# Reading a nanobody interface on an actinomycete tail fiber protein

The target is a tail fiber domain-containing protein from Actinomycetes, and the sequence below may be only one domain of it. The surface the binder covers is mixed: greasy and aromatic side chains sit beside a few charged ones, spread over loops, short strands and helix. A good partner has to satisfy both kinds of neighbor. The binder is a nanobody, a single antibody domain that reaches its target mostly through three loops, CDR1, CDR2 and CDR3.

Target: MRGGRPIPVGANEVLERLATLPVSVWTYRFDHDSVRHMGPMAQDFAATFGLGSSDRTIALVDANGVCMASIQALNRRLVEVEAEVARLRAAQQEEDSNSGHVE

Starting binder: EVQLQASGGGFVQPGGSLRLSCAASGAEFGYGIMGWFRQAPGKEREFVSAIYLDGSGRHYYADSVKGRFTISRDNSKNTVYLQMNSLRAEDTATYYCAWEVPSRSGSGYEYWGQGTQVTVSS

Here is the predicted structure of the unmutated complex.
């Protein structure tokens, strides 16, 4: 895809793919072995999302973008669940009131 | 393909200074660490300094160069620098830069530049 204007992201699909991404703890050979890091391997990230210019590294902007989209998808699911709980509670309250009234 | 080009070596008298450069092509900096190593003839390669490429600013030095060498980077040029001050005869070596990208198996992606010769002699 070429162009300067942004393309909307499918945040639910990003979240679903993220759930399959292996995340591990590693150390760098060039640093002290007590300094540990957590995250995906570059090849796995590239295969999962098709982002970046190479499967030899992960760009921080892409790692952050995947996290942001995933958080947005999770937040939308939470809002939907909260709304459904509110609807179910209101319906139960109405049934309880009607039952007491008929009684 | 990822390639590293090390440059900036030369001849210098004790107490002098040199600045080495390691320019990367074929991928942008991101996750990873860039290291400088050196090897004198007949000796094992030894660690000199490393810097993280993730924007954290984290870096390290071998004890033998602490206070004399400074590692830095310029992400806009995909380049890491090693400023070497107060050079000593024992700093004479071929200096190599290397880029490590994390790998689960320990056989991860390591990319090595050619060498640049540093000779410190009176």
């Amino acid at each position: 895809m070429r162009g300067g204007r942004p393309i909307p992201v499918g945040a639910n699909e990003v979240l679903e793919r993220l759930a399959t991404l292996p995340v591990s703890v590693w150390t760098y050979r060039f640093d002290h072995d007590s300094v540990r890091h957590m995250g995906p391997m570059a090849q796995d990230f590239a295969a999962t999302f098709g982002l970046g210019s190479s499967d030899r590294t992960i760009a921080l902007v892409d790692a952050n973008g995947v996290c942001m989209a995933s958080i947005q998808a999770l937040n939308r699911r939470l809002v939907e669940v909260e709304a459904e709980v509110a609807r179910l509670r209101a319906a139960q309250q109405e049934e309880d009131s009607n039952s007491g009234h008929v009684e | 393909e990822v390639q590293l080009q090390a440059s900036g070596g030369g001849f210098v008298q004790p107490g002098g200074s040199l600045r080495l450069s390691c320019a990367a092509s074929g991928a942008e900096f991101g996750y990873g660490i860039m290291g400088w190593f050196r090897q004198a003839p007949g000796k094992e390669r030894e660690f000199v300094s490393a810097i993280y490429l993730d924007g954290s600013g984290r870096h390290y030095y071998a004890d033998s160069v602490k206070g004399r060498f400074t590692i830095s980077r310029d992400n806009s040029k995909n380049t890491v620098y090693l400023q070497m001050n107060s050079l000593r005869a024992e700093d004479t070596a071929t200096y190599y830069c290397a880029w490590e990208v994390p790998s689960r198996s320990g056989s991860g992606y390591e990319y090595w530049g050619q060498g640049t010769q540093v000779t410190v002699s009176s």

Residues are numbered sequentially along each chain as shown. Every structure here, and every effect on binding, comes from computation; nobody has measured any of it at the bench.

On the target, W26, Y28, F30, I58 and L60 supply much of the greasy surface, while D31, R29 and R56 supply charge. In the starting model, CDR1 of the binder lies along I58 and L60, CDR2 reaches D31 and H37, and CDR3 spans R29, F30, M41 and R56. Each step below tries substitutions on the parent, the best design so far. Try to answer before reading on.

## Step 1: I33G, S103G, R104S

In the parent, the binder's I33 (CDR1) packs against target Y28 and F30. In CDR3, R104 lies against M41, and S103 only grazes that same residue. Should I prioritize I33G with S103G and R104S when choosing which binders to make?

Prediction: No, deprioritize it; binding falls. The parent stays.

The model gives no dependable pose for the variant, so its new contacts are unknown. One plausible cause is I33G, since glycine has no side chain to cover the two target aromatics, but the three substitutions are not separated.

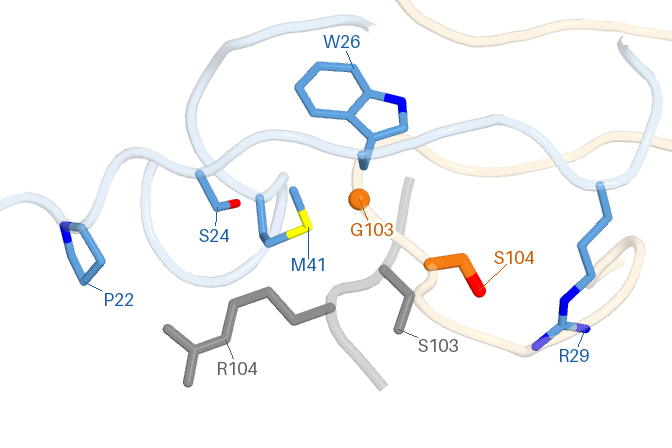
R104S and S103G on the binder, old side chains gray and new ones orange, laid onto the earlier design's pose near target residues P22, S24, W26, R29 and M41 in blue. Throughout, dashed lines are the polar contacts of just the one model drawn; only those that persist from model to model count as bonds in the text.

## Step 2: R58S, S103G

The binder's R58 (CDR2) forms a salt bridge with target D31 and packs on V35. S103 has only its slight touch on M41. Give me a call on R58S plus S103G: keep, cut, or indifferent?

Prediction: Cut; binding worsens. The parent stays.

Again the variant has no reliable modelled pose. Serine is short and uncharged, so it cannot replace the salt bridge to D31, which may explain the loss, though S103G could contribute.

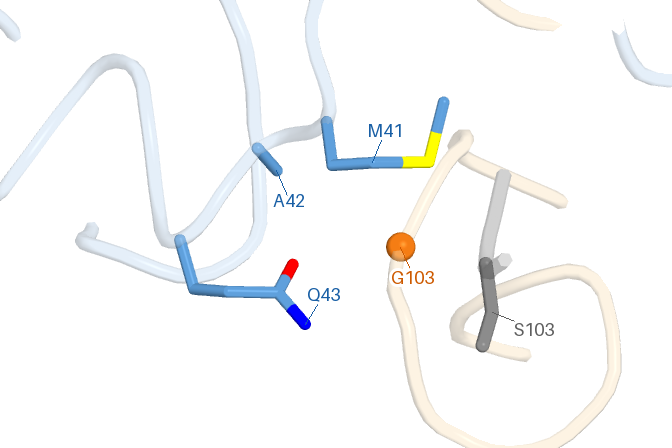
S103G on the binder, near target residues M41, A42 and Q43.

## Step 3: Y52L, S107H

The binder's Y52 (CDR2) packs on target Y28, D31 and H37 and hydrogen-bonds to D31 and H37. S107 (CDR3) makes slight contact with R29. Can you please tell me, is the Y52L and S107H variant better, worse, or the same as the parent for binding the target?

Prediction: Worse. The parent stays.

No trustworthy set of new contacts comes out of the model. Leucine is greasy but cannot hydrogen-bond through its side chain, so losing the links to D31 and H37 is a reasonable suspicion. S107H remains a possible contributor.

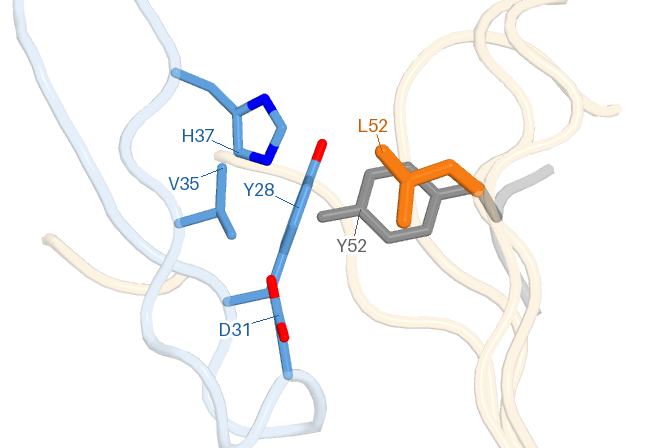
Y52L on the binder, near target residues Y28, D31, V35 and H37.

## Step 4: G30F

The binder's G30 (CDR1) passes close to target T57 and I58 with little real contact. Would swapping the parent for the G30F variant improve our hit against the target?

Prediction: No, a setback. The parent stays.

The variant's pose is too uncertain to read. Phenylalanine is far bulkier than glycine, so crowding near T57 and I58 is a likely explanation, but the contacts cannot confirm it.

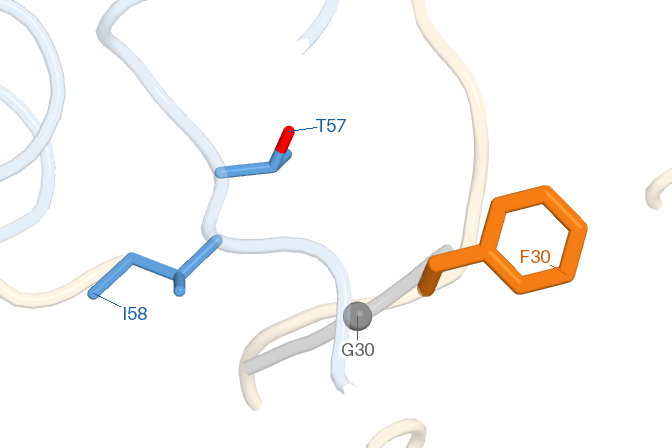
G30F on the binder, near target residues T57 and I58.

## Step 5: Y109E

The binder's Y109 (CDR3) hydrogen-bonds to target Q43 and packs on R56. Is the Y109E variant a stronger binder than the parent?

Prediction: No, weaker. The parent stays.

There is no firm pose to inspect. An acid near R56 might sound attractive, yet glutamate gives up tyrosine's aromatic ring, and that lost surface may matter more.

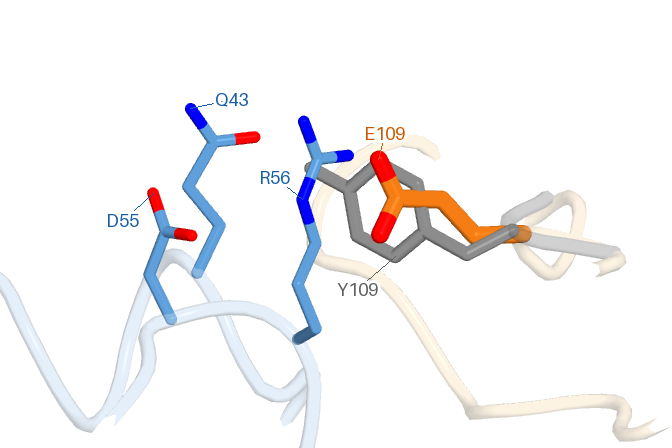
Y109E on the binder, laid onto the earlier design's pose, near target residues Q43, D55 and R56.

## Step 6: E28R, Y31D

Both positions are in CDR1. The binder's E28 lightly touches target S53 and T57. Y31 packs on I58 and L60, while its backbone hydrogen-bonds to T57 and to the backbone of I58. Should I prioritize E28R with Y31D when choosing which binders to make?

Prediction: No, deprioritize it; binding falls. The parent stays.

The model does not settle on a pose. Aspartate would put a charge beside greasy I58 and L60, a poor match that may account for the result, although E28R is changed too.

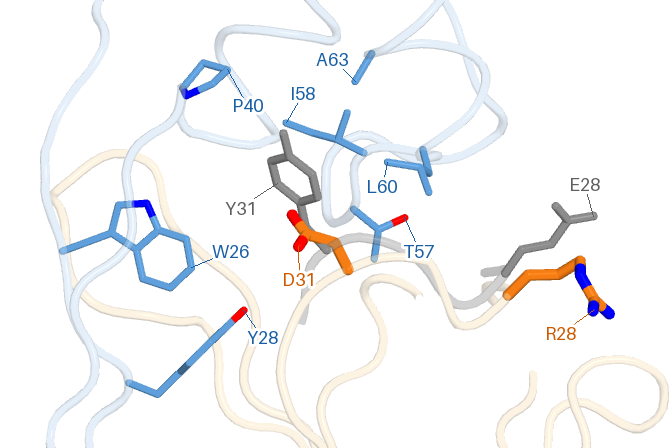
Y31D and E28R on the binder, near target residues W26, Y28, P40, T57, I58, L60 and A63.

## Step 7: G32A, V101W, R104S

The binder's G32 (CDR1) makes a backbone hydrogen bond to target Y28. In CDR3, V101 packs on R56 and R104 on M41. Give me a call on G32A, V101W and R104S together: keep, cut, or indifferent?

Prediction: Keep; binding improves. All three substitutions carry forward into the new parent.

A32 keeps the backbone bond to Y28, S104 still packs on M41, and W101 now packs on both A42 and R56. Elsewhere, Y60 gains packing on F30, but Y109 loses its contacts with Q43 and R56, and E110 loses its salt bridge with R29. Tryptophan's large aromatic surface is a likely source of the gain, but the step does not isolate it.

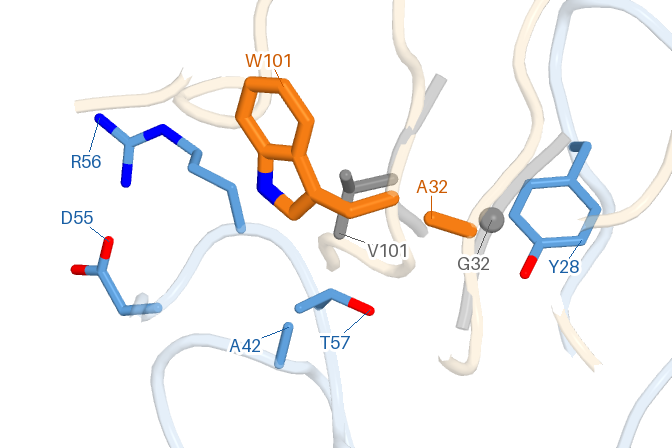
V101W and G32A on the binder, near target residues Y28, A42, D55, R56 and T57.

## Step 8: E100K

The binder's E100 (CDR3) packs on target Y28, R29 and F30, and its side chain hydrogen-bonds to the backbone of R29 and F30. Can you please tell me, is the E100K variant better, worse, or the same as the parent for binding the target?

Prediction: Worse, and by a large margin. The parent stays.

No confident contacts replace the old ones. Lysine swaps a negative charge for a positive one close to R29, so lost hydrogen bonding and like-charge repulsion are both plausible causes.

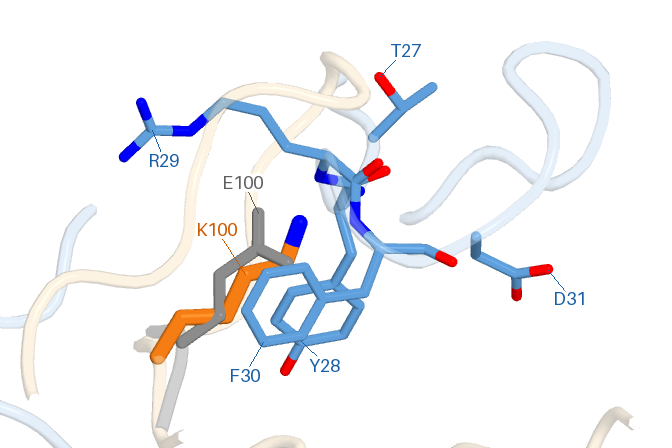
E100K on the binder, laid onto the earlier design's pose, near target residues T27, Y28, R29, F30 and D31.

## Step 9: W101M

The binder's W101 (CDR3) packs on target A42 and R56. Would swapping the parent for the W101M variant improve our hit against the target?

Prediction: No, a serious setback. The parent stays.

The variant's pose is not dependable. Methionine is greasy but smaller and not aromatic, so it probably covers R56 less well. Only one residue changes here, so the predicted loss belongs to this position.

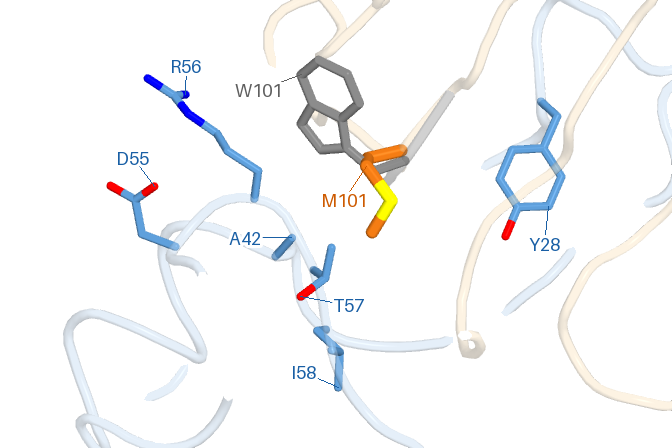
W101M on the binder, near target residues Y28, A42, D55, R56, T57 and I58.

## Step 10: Y31I

The binder's Y31 (CDR1) still packs on target I58 and L60, with backbone hydrogen bonds to T57 and I58. Is the Y31I variant a stronger binder than the parent?

Prediction: Yes, stronger. Y31I carries forward into the new parent.

I31 keeps both backbone bonds and the packing on I58 and L60, and adds W26. E28 moves out of an unfavorable closeness to D62, while R58 loses its salt bridge with D31. A compact, wholly greasy side chain seems to suit this greasy patch.

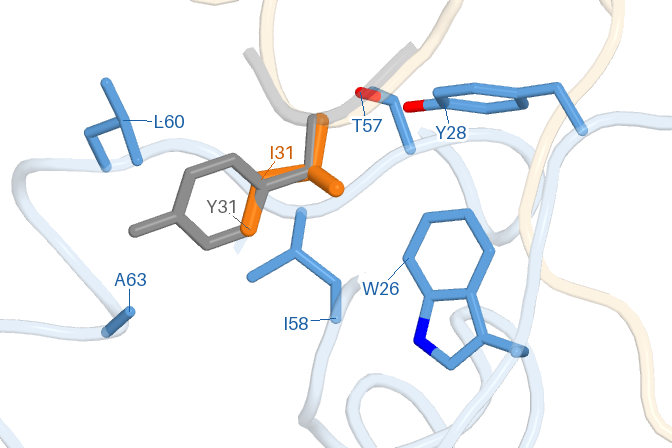
Y31I on the binder, near target residues W26, Y28, T57, I58, L60 and A63.

## Step 11: G35A, P102V

The binder's G35 (CDR1) just reaches target F30. P102 (CDR3) packs on W26 and M41, and its backbone hydrogen-bonds with that of A42. Should I prioritize G35A with P102V when choosing which binders to make?

Prediction: No, deprioritize it; binding falls a long way. The parent stays.

The new contacts cannot be read with confidence. Valine is greasy too, but lacks the ring that stiffens proline's backbone, so a loosened loop is one possible reason. G35A may share the blame.

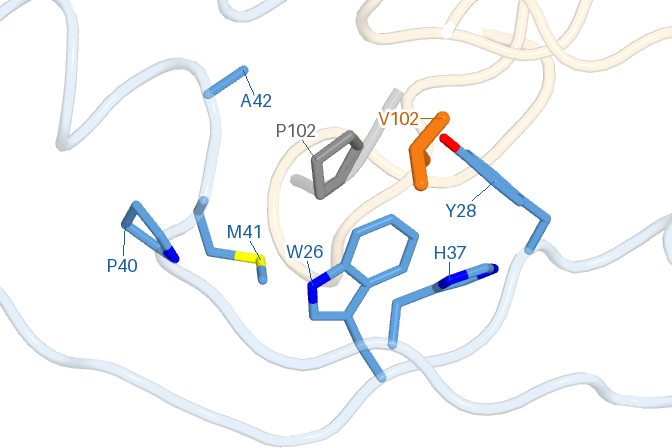
P102V on the binder, laid onto the earlier design's pose, near target residues W26, Y28, H37, P40, M41 and A42.

## Step 12: E110D, Y111I

In the current parent, neither E110 nor Y111 (both CDR3) holds a steady contact with the target. Give me a call on E110D plus Y111I: keep, cut, or indifferent?

Prediction: Keep; binding improves. Both substitutions carry forward into the new parent.

D110 now forms a salt bridge with target R29 and packs on F30, while I111 packs on R56. The salt bridge between R58 and D31 returns, and Y60 again packs on F30. Two idle positions gain work, which probably helps, but their shares cannot be separated.

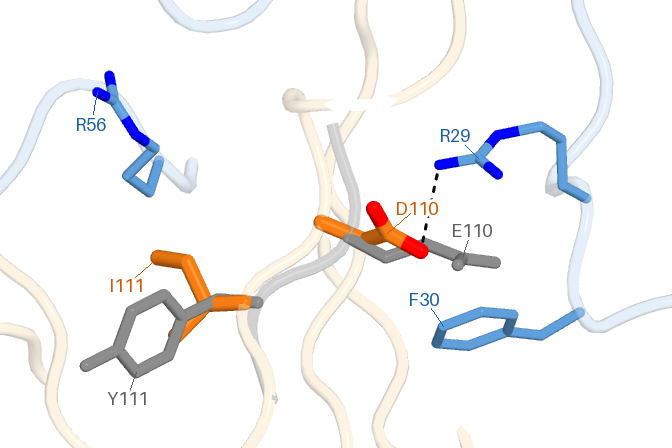
E110D and Y111I on the binder, near target residues R29, F30 and R56.

## Step 13: I111K

The binder's I111 (CDR3) packs on target R56. Can you please tell me, is the I111K variant better, worse, or the same as the parent for binding the target?

Prediction: Much worse. The parent stays.

The model offers no settled pose. Lysine and arginine are both positive, so repulsion between K111 and R56 is the simplest inference.

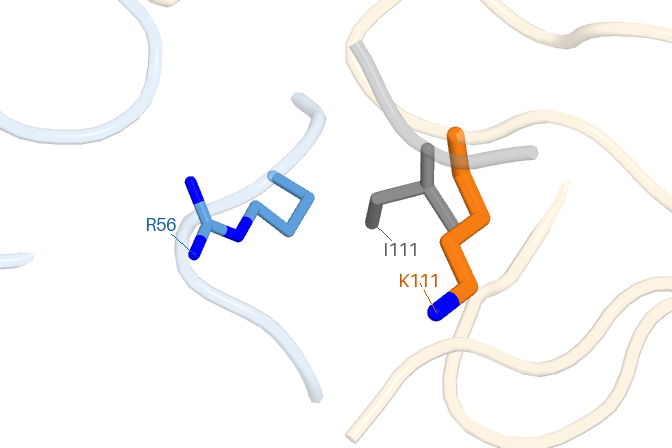
I111K on the binder, near target residue R56.

## Step 14: E100P

The binder's E100 (CDR3) still packs on target Y28, R29 and F30, with side-chain hydrogen bonds to the backbone of R29 and F30. Would swapping the parent for the E100P variant improve our hit against the target?

Prediction: No, a large setback. The parent stays.

No reliable replacement contacts appear. Proline's side chain has neither charge nor any hydrogen-bonding group, so it cannot do glutamate's job.

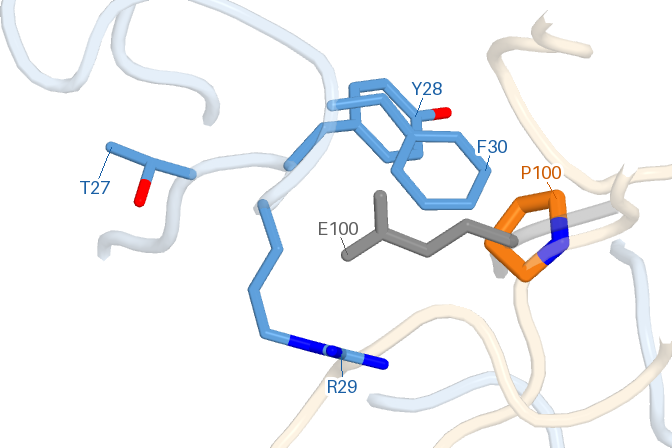
E100P on the binder, laid onto the earlier design's pose, near target residues T27, Y28, R29 and F30.

## Step 15: Y52T, E100Q, G106N

The binder's Y52 (CDR2) packs on target Y28 and H37 and hydrogen-bonds to D31 and H37. E100 keeps the contacts just described, and G106 (CDR3) only skims R29. Is the Y52T, E100Q and G106N variant a stronger binder than the parent?

Prediction: No, far weaker. The parent stays.

The variant's pose remains unclear. Threonine and glutamine can still hydrogen-bond, but one loses the aromatic ring and the other the negative charge. Either loss could matter, and G106N is not ruled out.

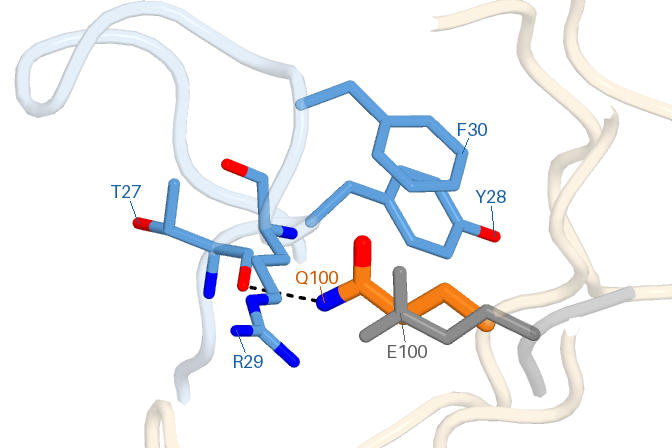
E100Q on the binder, near target residues T27, Y28, R29 and F30.

## Step 16: G30S, P102D, Y109D

The binder's G30 (CDR1) sits lightly by target T57 and I58. P102 packs on W26 and M41 and shares a backbone hydrogen bond with A42, while Y109 now has only a faint contact with R29. Should I prioritize G30S with P102D and Y109D when choosing which binders to make?

Prediction: No, deprioritize it; binding falls sharply. The parent stays.

No firm pose emerges. P102D places a charge where a greasy ring met W26 and M41, a plausible weakness, but three changes arrive together.

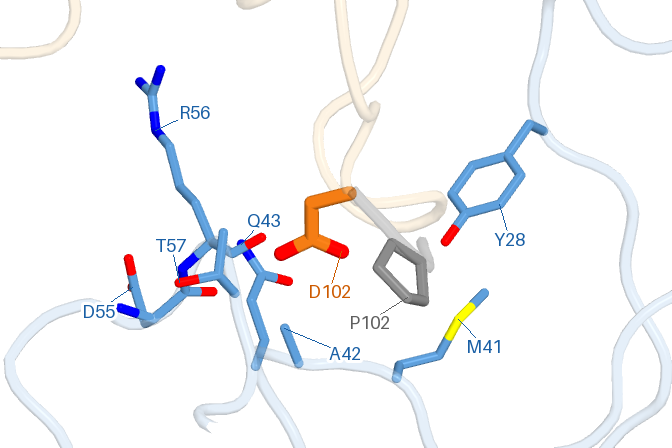
P102D on the binder, near target residues Y28, M41, A42, Q43, D55, R56 and T57.

## Step 17: I33V, G35K, Y52F

The binder's I33 (CDR1) packs on target Y28 and F30, and G35 barely meets F30. Y52 (CDR2) packs on Y28 and H37 and hydrogen-bonds to D31 and H37. Give me a call on I33V, G35K and Y52F: keep, cut, or indifferent?

Prediction: Cut; binding worsens greatly. The parent stays.

The model cannot place this variant dependably. Phenylalanine keeps the ring but loses tyrosine's hydroxyl, and with it the hydrogen bonds to D31 and H37. That may hurt, as may the long charged lysine at 35.

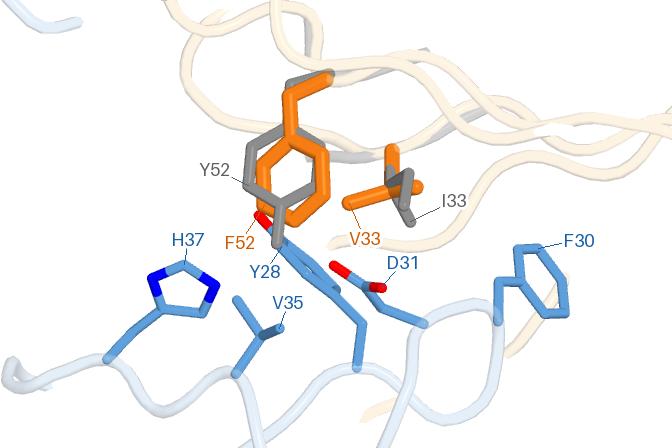
Y52F and I33V on the binder, laid onto the earlier design's pose, near target residues Y28, F30, D31, V35 and H37.

## Step 18: Y52M, W101H, P102V

The binder's Y52 and P102 hold the contacts described above, and W101 now packs on target R56 alone. Can you please tell me, is the Y52M, W101H and P102V variant better, worse, or the same as the parent for binding the target?

Prediction: Worse, by a wide margin. The parent stays.

New contacts are again unresolved. Histidine is aromatic but much smaller than tryptophan, so reduced cover over R56 is one candidate among three.

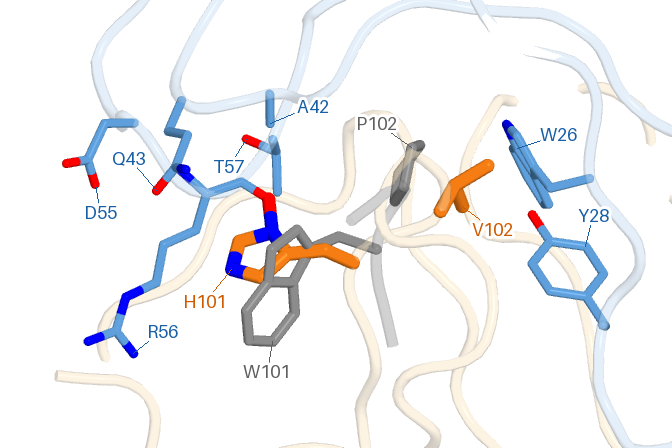
P102V and W101H on the binder, near target residues W26, Y28, A42, Q43, D55, R56 and T57.

## Step 19: E28N, I31L

The binder's E28 (CDR1) makes a backbone hydrogen bond to target S53. I31 packs on W26, I58 and L60, with backbone hydrogen bonds to T57 and I58. Would swapping the parent for the E28N and I31L variant improve our hit against the target?

Prediction: No, a major setback. The parent stays.

No pose is clear enough to explain this. Leucine is as greasy as isoleucine and about the same size, so general chemistry does not account for so large a drop. Shape may matter at 31, or E28N may be responsible.

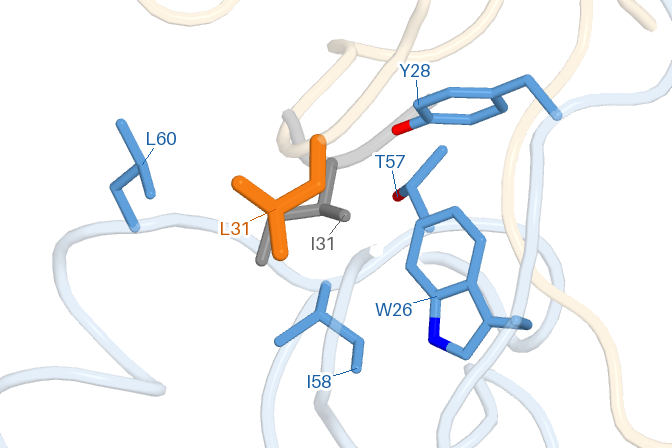
I31L on the binder, near target residues W26, Y28, T57, I58 and L60.

## The final design

The best design is the parent from step 12. It carries G32A, V101W, R104S, Y31I, E110D and Y111I, and is predicted to bind far better than the start, with moderate confidence in its modelled interface.

Final binder: EVQLQASGGGFVQPGGSLRLSCAASGAEFGIAIMGWFRQAPGKEREFVSAIYLDGSGRHYYADSVKGRFTISRDNSKNTVYLQMNSLRAEDTATYYCAWEWPSSSGSGYDIWGQGTQVTVSS

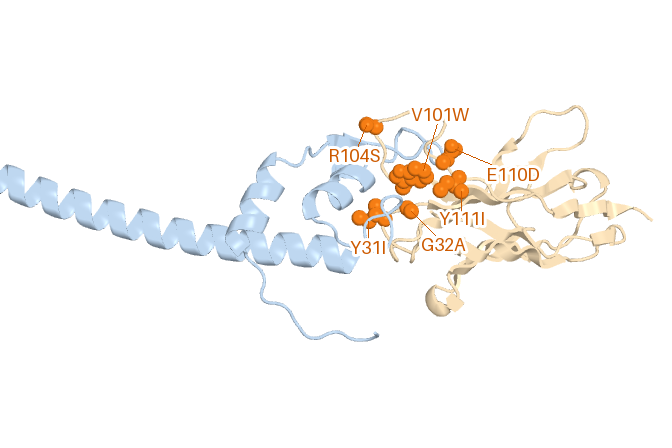
The whole final complex, target pale blue and binder pale orange, with the side chains that differ from the start shown as orange spheres.

## What this target wants from a binder

The predictions favor matching each patch of the target with its own chemistry. Against W26, I58 and L60, they favor a greasy side chain at binder position 31: isoleucine beats tyrosine on its own, while aspartate and leucine lose in paired changes.

Near R29 and F30, keep glutamate at 100. Lysine and proline each fail alone, and glutamine fails in company. Aspartate at 110 adds a modelled salt bridge with R29, though its benefit is not separated from that of Y111I.

Over R56, the predictions favor broad or greasy cover: tryptophan at 101, where methionine alone fails badly, and isoleucine at 111, where lysine does. Avoid adding positive charge here.

For D31 and H37, keep tyrosine at 52, which offers both a ring and a hydroxyl. Leucine, threonine, phenylalanine and methionine all lose there, though always alongside other changes. Arginine at 58 pairs sensibly with D31, on similarly shared evidence. Proline at 102 and isoleucine at 33 also look worth keeping, but neither is tested alone.

Finally, be wary of bulk at position 30, where phenylalanine alone does worse. A light contact in the model does not mean a position is free to change.